A protein surface that mixes arginine and lysine with aromatic rings and small polar groups poses a problem of exchange. A binder has to displace water to touch it, and every charge or hydrogen-bonding group that loses its water needs a new partner. The surface in this case belongs to a coat protein from Paenibacillus, and the sequence used may represent just one of its domains.

Target sequence: MMRKSSKVVKSSRKVRSSNSSGGTGTKGSVRSSYSRAVFSTGILRRNPGTNFALVDLVNLGYANALRMTVQVFDWSSGLPVALTLTPCNTTKCFVSLAPGTSNFIYADVSSVQYKYEVRISRSTANRNVILNVFGLSQEPLTPQTGNNVLQHALVRIR

The starting design is a helical minibinder of 74 residues: GKIYTPEEVFEKFGDKAKEIMKENAKSPQEMFIFITKHLQSQGVILADGEPLSDMAEIMIDEYYAEVVEPILRQ

Structure prediction before any mutation:
């Protein structure tokens, strides 16, 4: 057996950064691609009371920003139609959240006839995250049955 | 347009992307938009067929890991 010493320091952050680069001038890009994943709510049949699809986030970390991208698709036609997100005012919203803070991103889904999907892209290396998706009514902002997806129920699709 | 691998995008456009990120350090969404638009203006087509906005996400993650996070750890 080759394992015979306690000299194996696999947790060295310097070594991980060097080994993940692929060895030819592309600094850290392999590392970033390796850990990045896309999660989905799956298709949610819209509850008629749902006006907003909201992603609620907390960065539980102490040192690093939490970065992610959010998209919302109206699938009612059978093809994905991207919806505009607040606060970015774009169909693909990239956010950076400071340690120890919370924020939210949402789309108005009141015009979605049948069904929609929320997608989140983020690094999986950071486990210090809370991430839930809520379908909310308007005034009061109340979670609507069938349109809420908690973190553990998100499915990695990429 | 010219076909690039992600590694080639980093080699050719990485310095410009860093400039964009430094100029827009307070707005991650503007970093994302402007990097995506820059790659589009240069005719970049990714070899794997993925959107240029996905490449922008990767480049920003790398910038944070290489530049921003080391400074914050001082």
């Amino acid at each position: 057996m080759m394992r015979k010493s306690s000299k194996v320091v696999k947790s060295s952050r310097k070594v991980r950064s060097s080994n993940s680069s692929g060895g030819t001038g592309t600094k850290g890009s392999v590392r970033s691609s390796y850990s990045r994943a896309v999660f989905s709510t799956g298709i949610l049949r819209r509850n008629p009371g749902t006006n907003f699809a909201l992603v609620d986030l907390v960065n539980l970390g102490y040192a690093n920003a939490l970065r992610m991208t959010v998209q919302v698709f109206d699938w009612s036609s059978g093809l994905p139609v991207a919806l505009t997100l607040t606060p970015c005012n774009t169909t693909k919203c990239f956010v950076s959240l400071a340690p120890g803070t919370s924020n939210f991103i949402y789309a108005d889904v009141s015009s979605v006839q049948y069904k929609y999907e929320v997608r989140i892209s983020r690094s999986t290396a950071n486990r210090n995250v809370i991430l839930n998706v809520f379908g909310l009514s308007q005034e009061p902002l109340t979670p609507q049955t069938g349109n809420n997806v908690l973190q553990h129920a998100l499915v990695r699709i990429r | 347009g010219k076909i690039y691998t992600p590694e080639e995008v980093f080699e050719k456009f990485g310095d410009k992307a860093k400039e964009i990120m430094k100029e827009n350090a307070k707005s991650p969404q503007e970093m994302f938009i402007f990097i995506t638009k820059h790659l589009q203006s240069q005719g970049v087509i990714l070899a794997d067929g993925e959107p240029l906005s996905d490449m922008a996400e990767i480049m920003i993650d790398e910038y944070y890991a290489e530049v921003v996070e080391p400074i914050l750890r001082q």

Every structure and every gain or loss described here is computed, and none comes from an experiment. Each variant is made from the best design so far, called the incumbent, and is judged against it.

The first variant combines P28N in the binder's second helix with E57H in its third, and the modelled interaction gets weaker. Neither the starting design nor the variant has a reliable placement on the target, so no particular contact can be blamed. Both mutations are dropped.

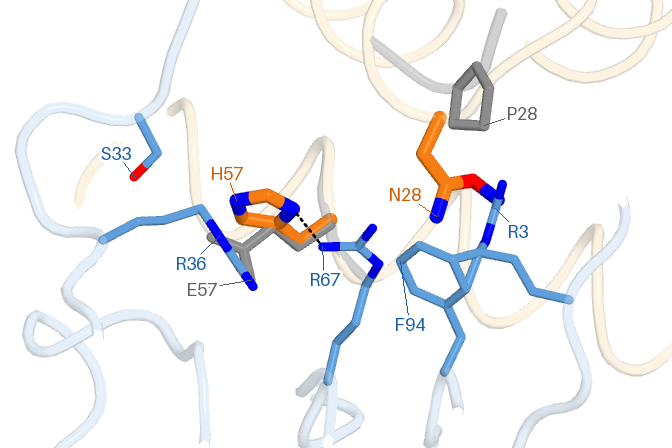
P28N and E57H near target Arg36, Arg67 and Phe94, with old side chains in gray, new ones in orange and target residues in blue. These views use one predicted model apiece and draw its polar contacts as dashes; some don't hold up in repeat predictions, and the text doesn't count them.

F32M with E69L is predicted to impair binding. A flexible thioether replaces an aromatic ring in helix 2, and a hydrocarbon replaces an acid in helix 3. The binding mode remains too uncertain to explain the result, and the starting design stays.

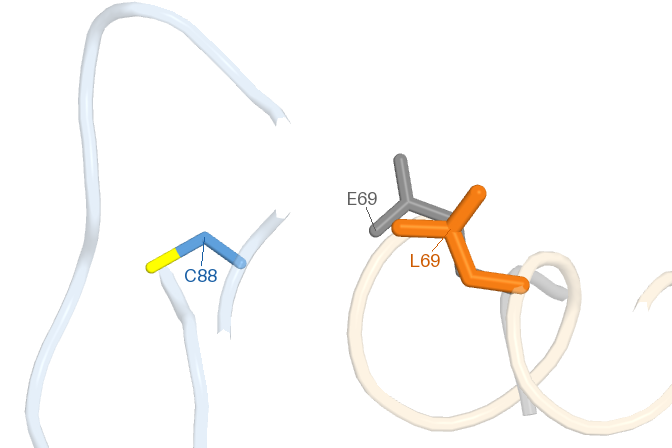
E69L, shown with target Cys88.

F32W alone gives a predicted loss. Enlarging the ring to an indole does not settle the binder on the target, so the preference for phenylalanine has no structural explanation at this stage.

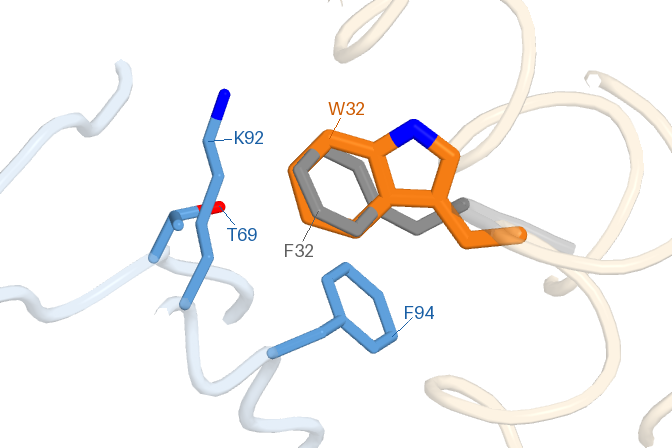
F32W beside target Thr69, Lys92 and Phe94.

Pairing P28K with D54V is predicted to destabilize the complex. Both mutations make the binder's net charge more positive, which could be unwelcome near a basic target, but without a dependable geometry this is conjecture.

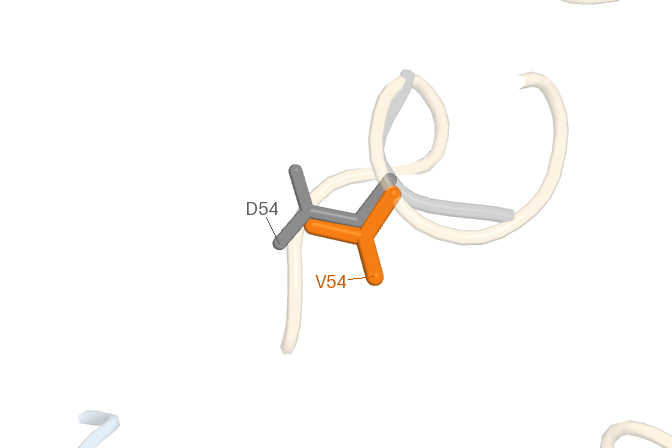
D54V, with no target residue near enough to be drawn.

With V9I in helix 1 and E69A in helix 3, the modelled interaction weakens. One side chain grows slightly and the other loses its carboxylate. The binder's position is still unresolved, leaving the cause unknown and the starting design in place.

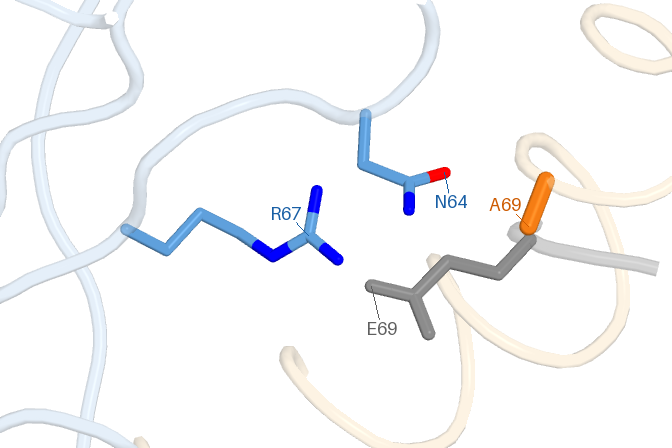
E69A, shown with target Asn64 and Arg67.

Q29N together with S53D is predicted to improve binding, and a well-defined complex now emerges. Binder Asn29 lies against target Cys88 and forms a hydrogen bond to the backbone of target Phe94, while binder Asp53 rests against target Lys92 and makes a salt bridge with it. Shortening the amide side chain may place it at a better distance from the backbone, and aspartate offers the lysine a countercharge that serine cannot. Either or both could account for the gain. The pair is carried forward in the new incumbent.

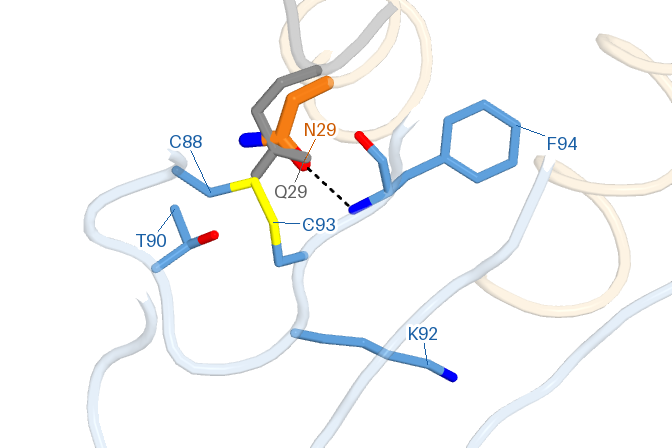
Q29N among target Cys88, Thr90, Lys92, Cys93 and Phe94.

Combining F10L with the reversion N29Q brings a predicted loss. In the incumbent, binder Phe10 contacts target Lys27 and Arg31, and Asn29 holds its backbone hydrogen bond; the variant can no longer be placed with confidence. This is consistent with a need for the shorter amide, although removal of the ring at position 10 could equally be responsible.

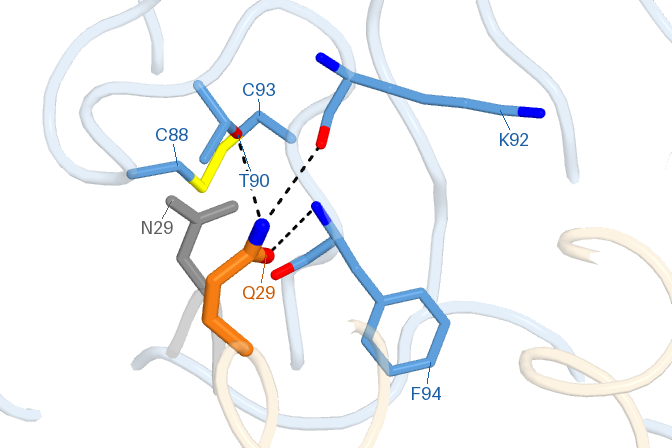
N29Q among target Cys88, Thr90, Lys92, Cys93 and Phe94.

The single mutation A65N makes the modelled interaction much weaker. Binder Ala65 has no persistent contact with the target, yet the defined binding mode disappears, so direct contacts do not explain the loss. Asparagine favors helices far less than alanine does and may unsettle helix 3. Alanine stays.

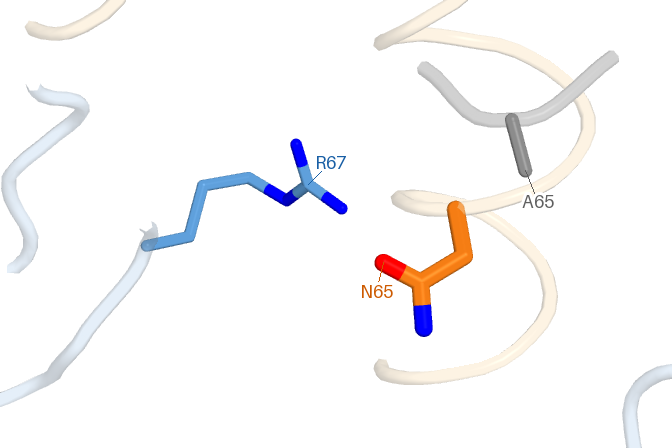
A65N, shown with target Arg67.

E7M with E66I is predicted to impair binding. Binder Glu7 lies against target Arg31 in the incumbent, whereas Glu66 has no regular partner, and with both replaced the docking becomes uncertain. Trading acids for hydrophobic side chains may reduce attraction to this basic stretch of the target, but their separate effects are unknown.

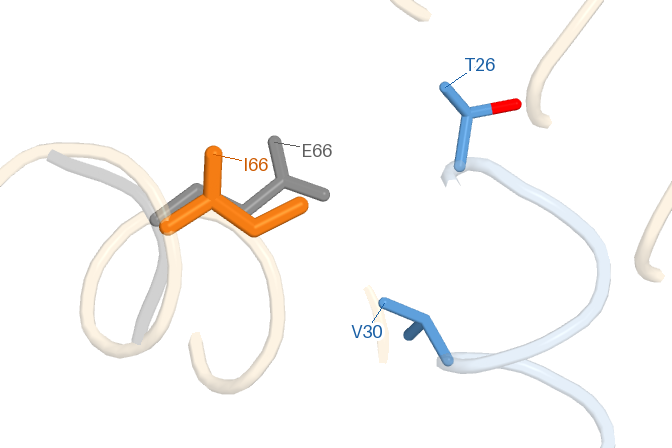
E66I, shown with target Thr26 and Val30.

I33Q is predicted to stabilize the complex. Binder Ile33 only grazes target Thr90, whereas Gln33 settles against it and forms a hydrogen bond to the backbone of target Lys92, with some repositioning of the binder. The likely advantage is that an amide can satisfy an exposed peptide group, which a hydrocarbon cannot do. Gln33 joins the incumbent one helical turn from Asn29, so that both address the target's main chain from the same face of helix 2.

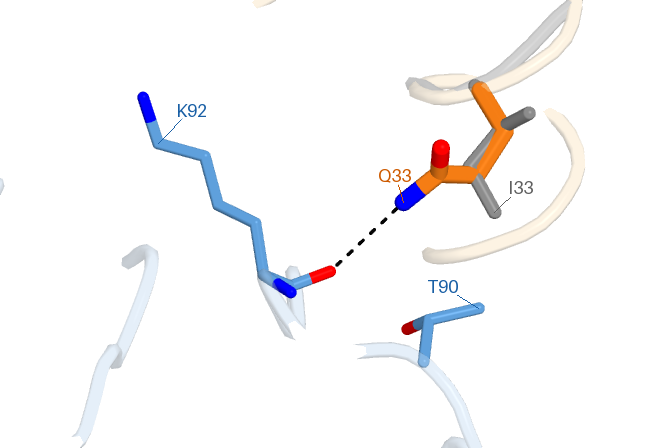
I33Q beside target Thr90 and Lys92.

For E7S with P28F, the result is a predicted loss. Binder Ser7 gives up the glutamate's glancing contact with target Lys27 and Gly28, and binder Phe28 meets target Phe94 and Ser96, just as the proline does. The binder shifts, its Glu66 gaining a salt bridge to target Arg31 while its Asn29 loses the hydrogen bond to target Thr90 that it makes in the incumbent. The larger ring may push helix 2 out of register, though the serine could also contribute. Neither is kept.

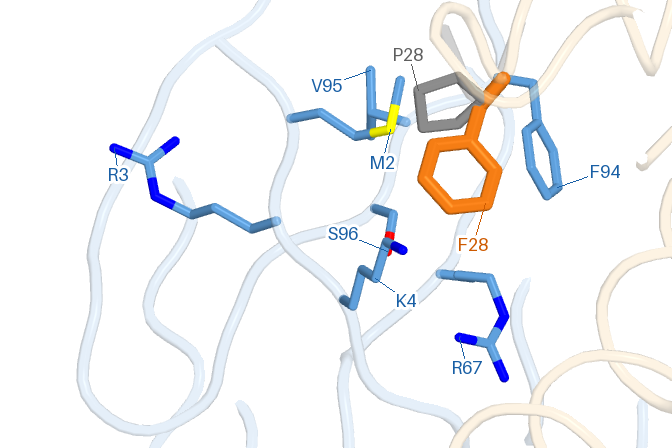
P28F with target residues including Arg67, Phe94, Val95 and Ser96.

N29E with I60Y is predicted to destabilize the complex severely. In the incumbent, binder Asn29 touches target Cys88 and hydrogen-bonds to Thr90 and the Phe94 backbone, while binder Ile60 lies against that same phenylalanine. The variant has no trustworthy binding mode. Glutamate is longer than asparagine and lacks its side-chain donor, and tyrosine needs more room than isoleucine, so either could spoil the fit around target Phe94.

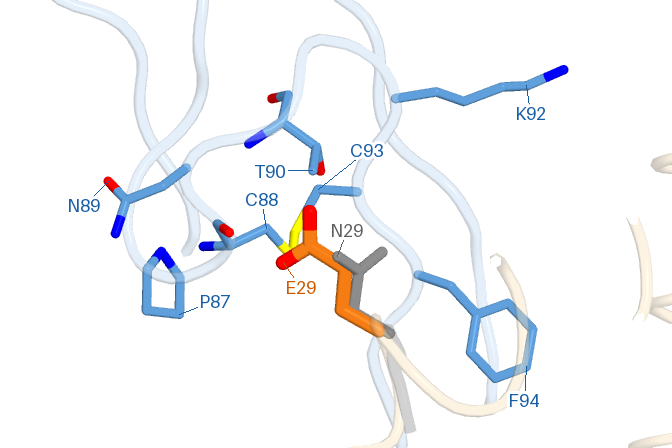
N29E with target residues including Cys88, Thr90, Lys92 and Phe94.

D53Y on its own weakens the modelled interaction. Binder Tyr53 still contacts target Lys92, but the salt bridge is gone and the binder moves. Because this mutation comes alone, it suggests that the charge at position 53 matters and that a larger neutral surface is no substitute. Asp53 is retained.

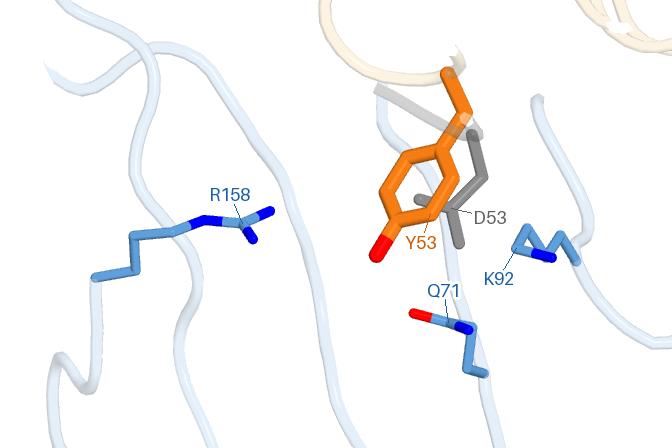
D53Y beside target Gln71, Lys92 and Arg158.

A variant carrying F32V and E69L shows a large predicted loss. Binder Phe32 sits against target Lys92 and Phe94 in the incumbent, while binder Glu69 makes no lasting contact; after the mutations the complex is poorly defined. Valine is probably too short to cover the same surface. Every variant that replaces Phe32 has fared worse, but E69L also appears in an earlier loss and may share the blame.

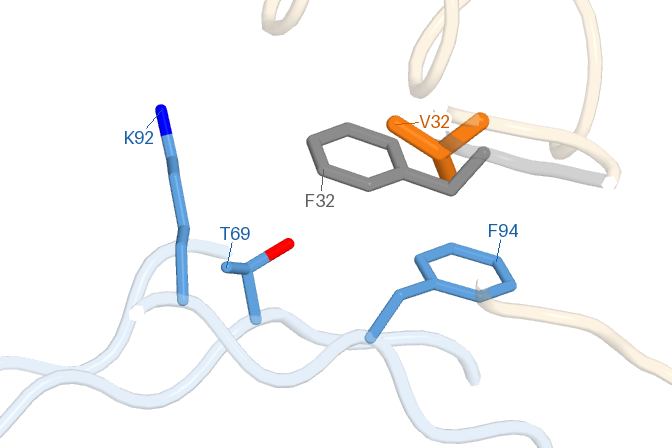
F32V beside target Thr69, Lys92 and Phe94.

The charge reversal E62K gives a large predicted gain. Binder Glu62 has no consistent partner, whereas Lys62 lies against target Tyr34. The binder also repositions, bringing its Glu7 against target Val30 and its loop residue Asp48 into a salt bridge with target Arg31. Lysine suits an aromatic neighbor because its methylene chain can rest on the ring and its charge can interact with the π electrons. The benefit probably reflects both this local pairing and the new contacts elsewhere, and it shows that net charge is an incomplete guide on a basic target. Lys62 enters the incumbent.

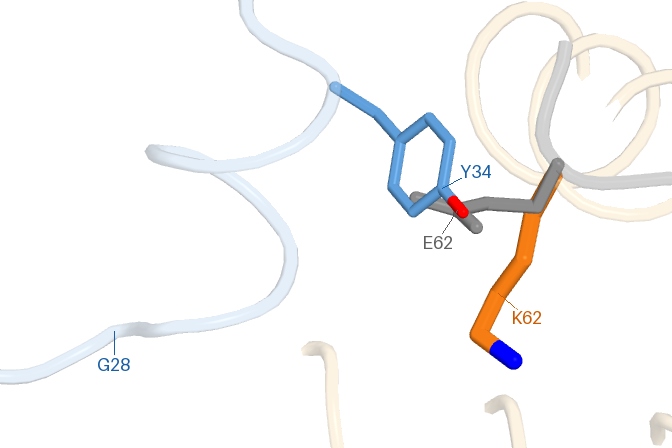
E62K, shown with target Gly28 and Tyr34.

With F34K and D54S, the modelled interaction gets stronger. Binder position 34 has no sustained target contact before or after. Binder Asp54 forms salt bridges with target Lys92 and Arg158, whereas Ser54 merely brushes Arg31. Elsewhere, binder Tyr64 gains contact with target Ala65 and a hydrogen bond to Ser96, and binder Glu66 loses its hydrogen bond to target Tyr34. The local contacts do not explain the gain, although Asp54 may be redundant among the binder's neighboring acids. Both mutations are kept, with the credit undivided.

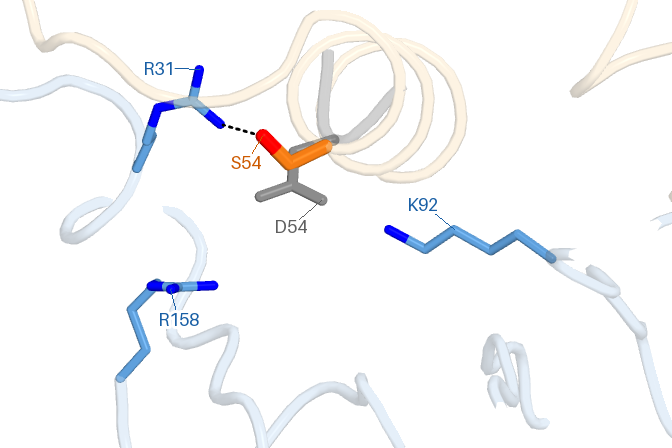
D54S, shown with target Arg31, Lys92 and Arg158.

F10W is predicted to impair binding. Binder Phe10 rests on target Val30, but the larger Trp10 finds no stable contact. Binder Glu66 regains its hydrogen bond to target Tyr34 and lies against that residue; meanwhile binder Phe32 leaves target Thr69, binder Tyr64 leaves target Ala65, and binder Glu57 loses its salt bridge to target Lys92. The indole seems to fit poorly enough to disturb the other helices, and the incumbent stands.

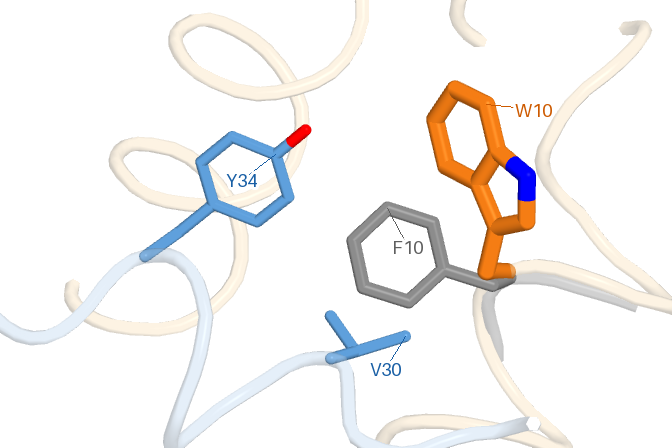
F10W, shown with target Val30 and Tyr34.

The best design overall therefore carries Q29N, I33Q, F34K, S53D, D54S and E62K. Its interface is modelled with confidence, and its predicted interaction is far stronger than that of the starting design.

Final sequence: GKIYTPEEVFEKFGDKAKEIMKENAKSPNEMFQKITKHLQSQGVILADGEPLDSMAEIMIDKYYAEVVEPILRQ

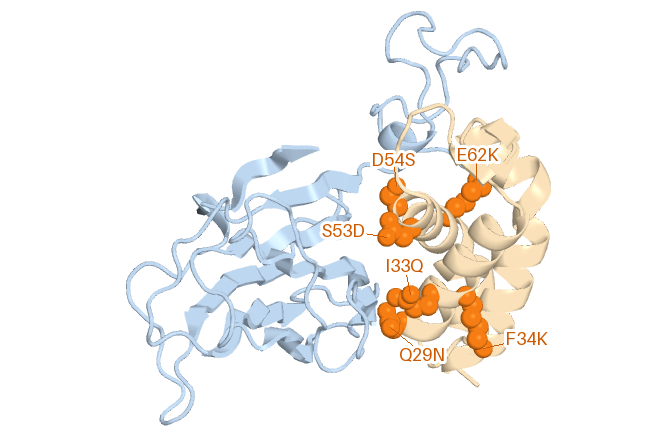
The whole final complex, with the target in pale blue, the binder in pale orange and the side chains that differ from the start as orange spheres.

What the predictions favor against this target begins with neutral amides on helix 2. Binder Asn29 hydrogen-bonds to target Thr90 and the backbone of Phe94, and binder Gln33 to the backbone of target Lys92. Beside them, the binder's nonpolar Pro28, Phe32 and Ile60 gather around target Phe94. At the other patch, binder Glu7 and Phe10 meet target Val30, and a lysine at binder position 62 lies against target Tyr34, the largest predicted gain traced to a single mutation.

The target's basic residues call for well-placed carboxylates. Binder Asp53 pairs with target Lys92, the salt bridge most directly tested. In the final model, binder Asp48 also pairs with target Arg31, Glu50 with Arg158, Glu57 with Arg36 and Lys92, and Asp61 with Arg36 and Arg67. Binder Glu57 adds hydrogen bonds to target Thr69 and Ser121, binder Ile58 contacts target Arg31, Tyr34 and Arg36, and binder Tyr64 hydrogen-bonds to target Ser96, though none of these is tested alone. Not every acid is needed, since serine serves at position 54 in the company of binder Lys34.

The predictions disfavor tryptophan at binder positions 10 and 32, tyrosine at 53 and asparagine at 65. On the less direct evidence of paired mutations, they also argue against replacing Pro28, lengthening Asn29, removing the ring of Phe32 or enlarging Ile60. The preferred binder offers amides to the exposed backbone, acids to the basic side chains, and nonpolar groups no larger than the site accommodates.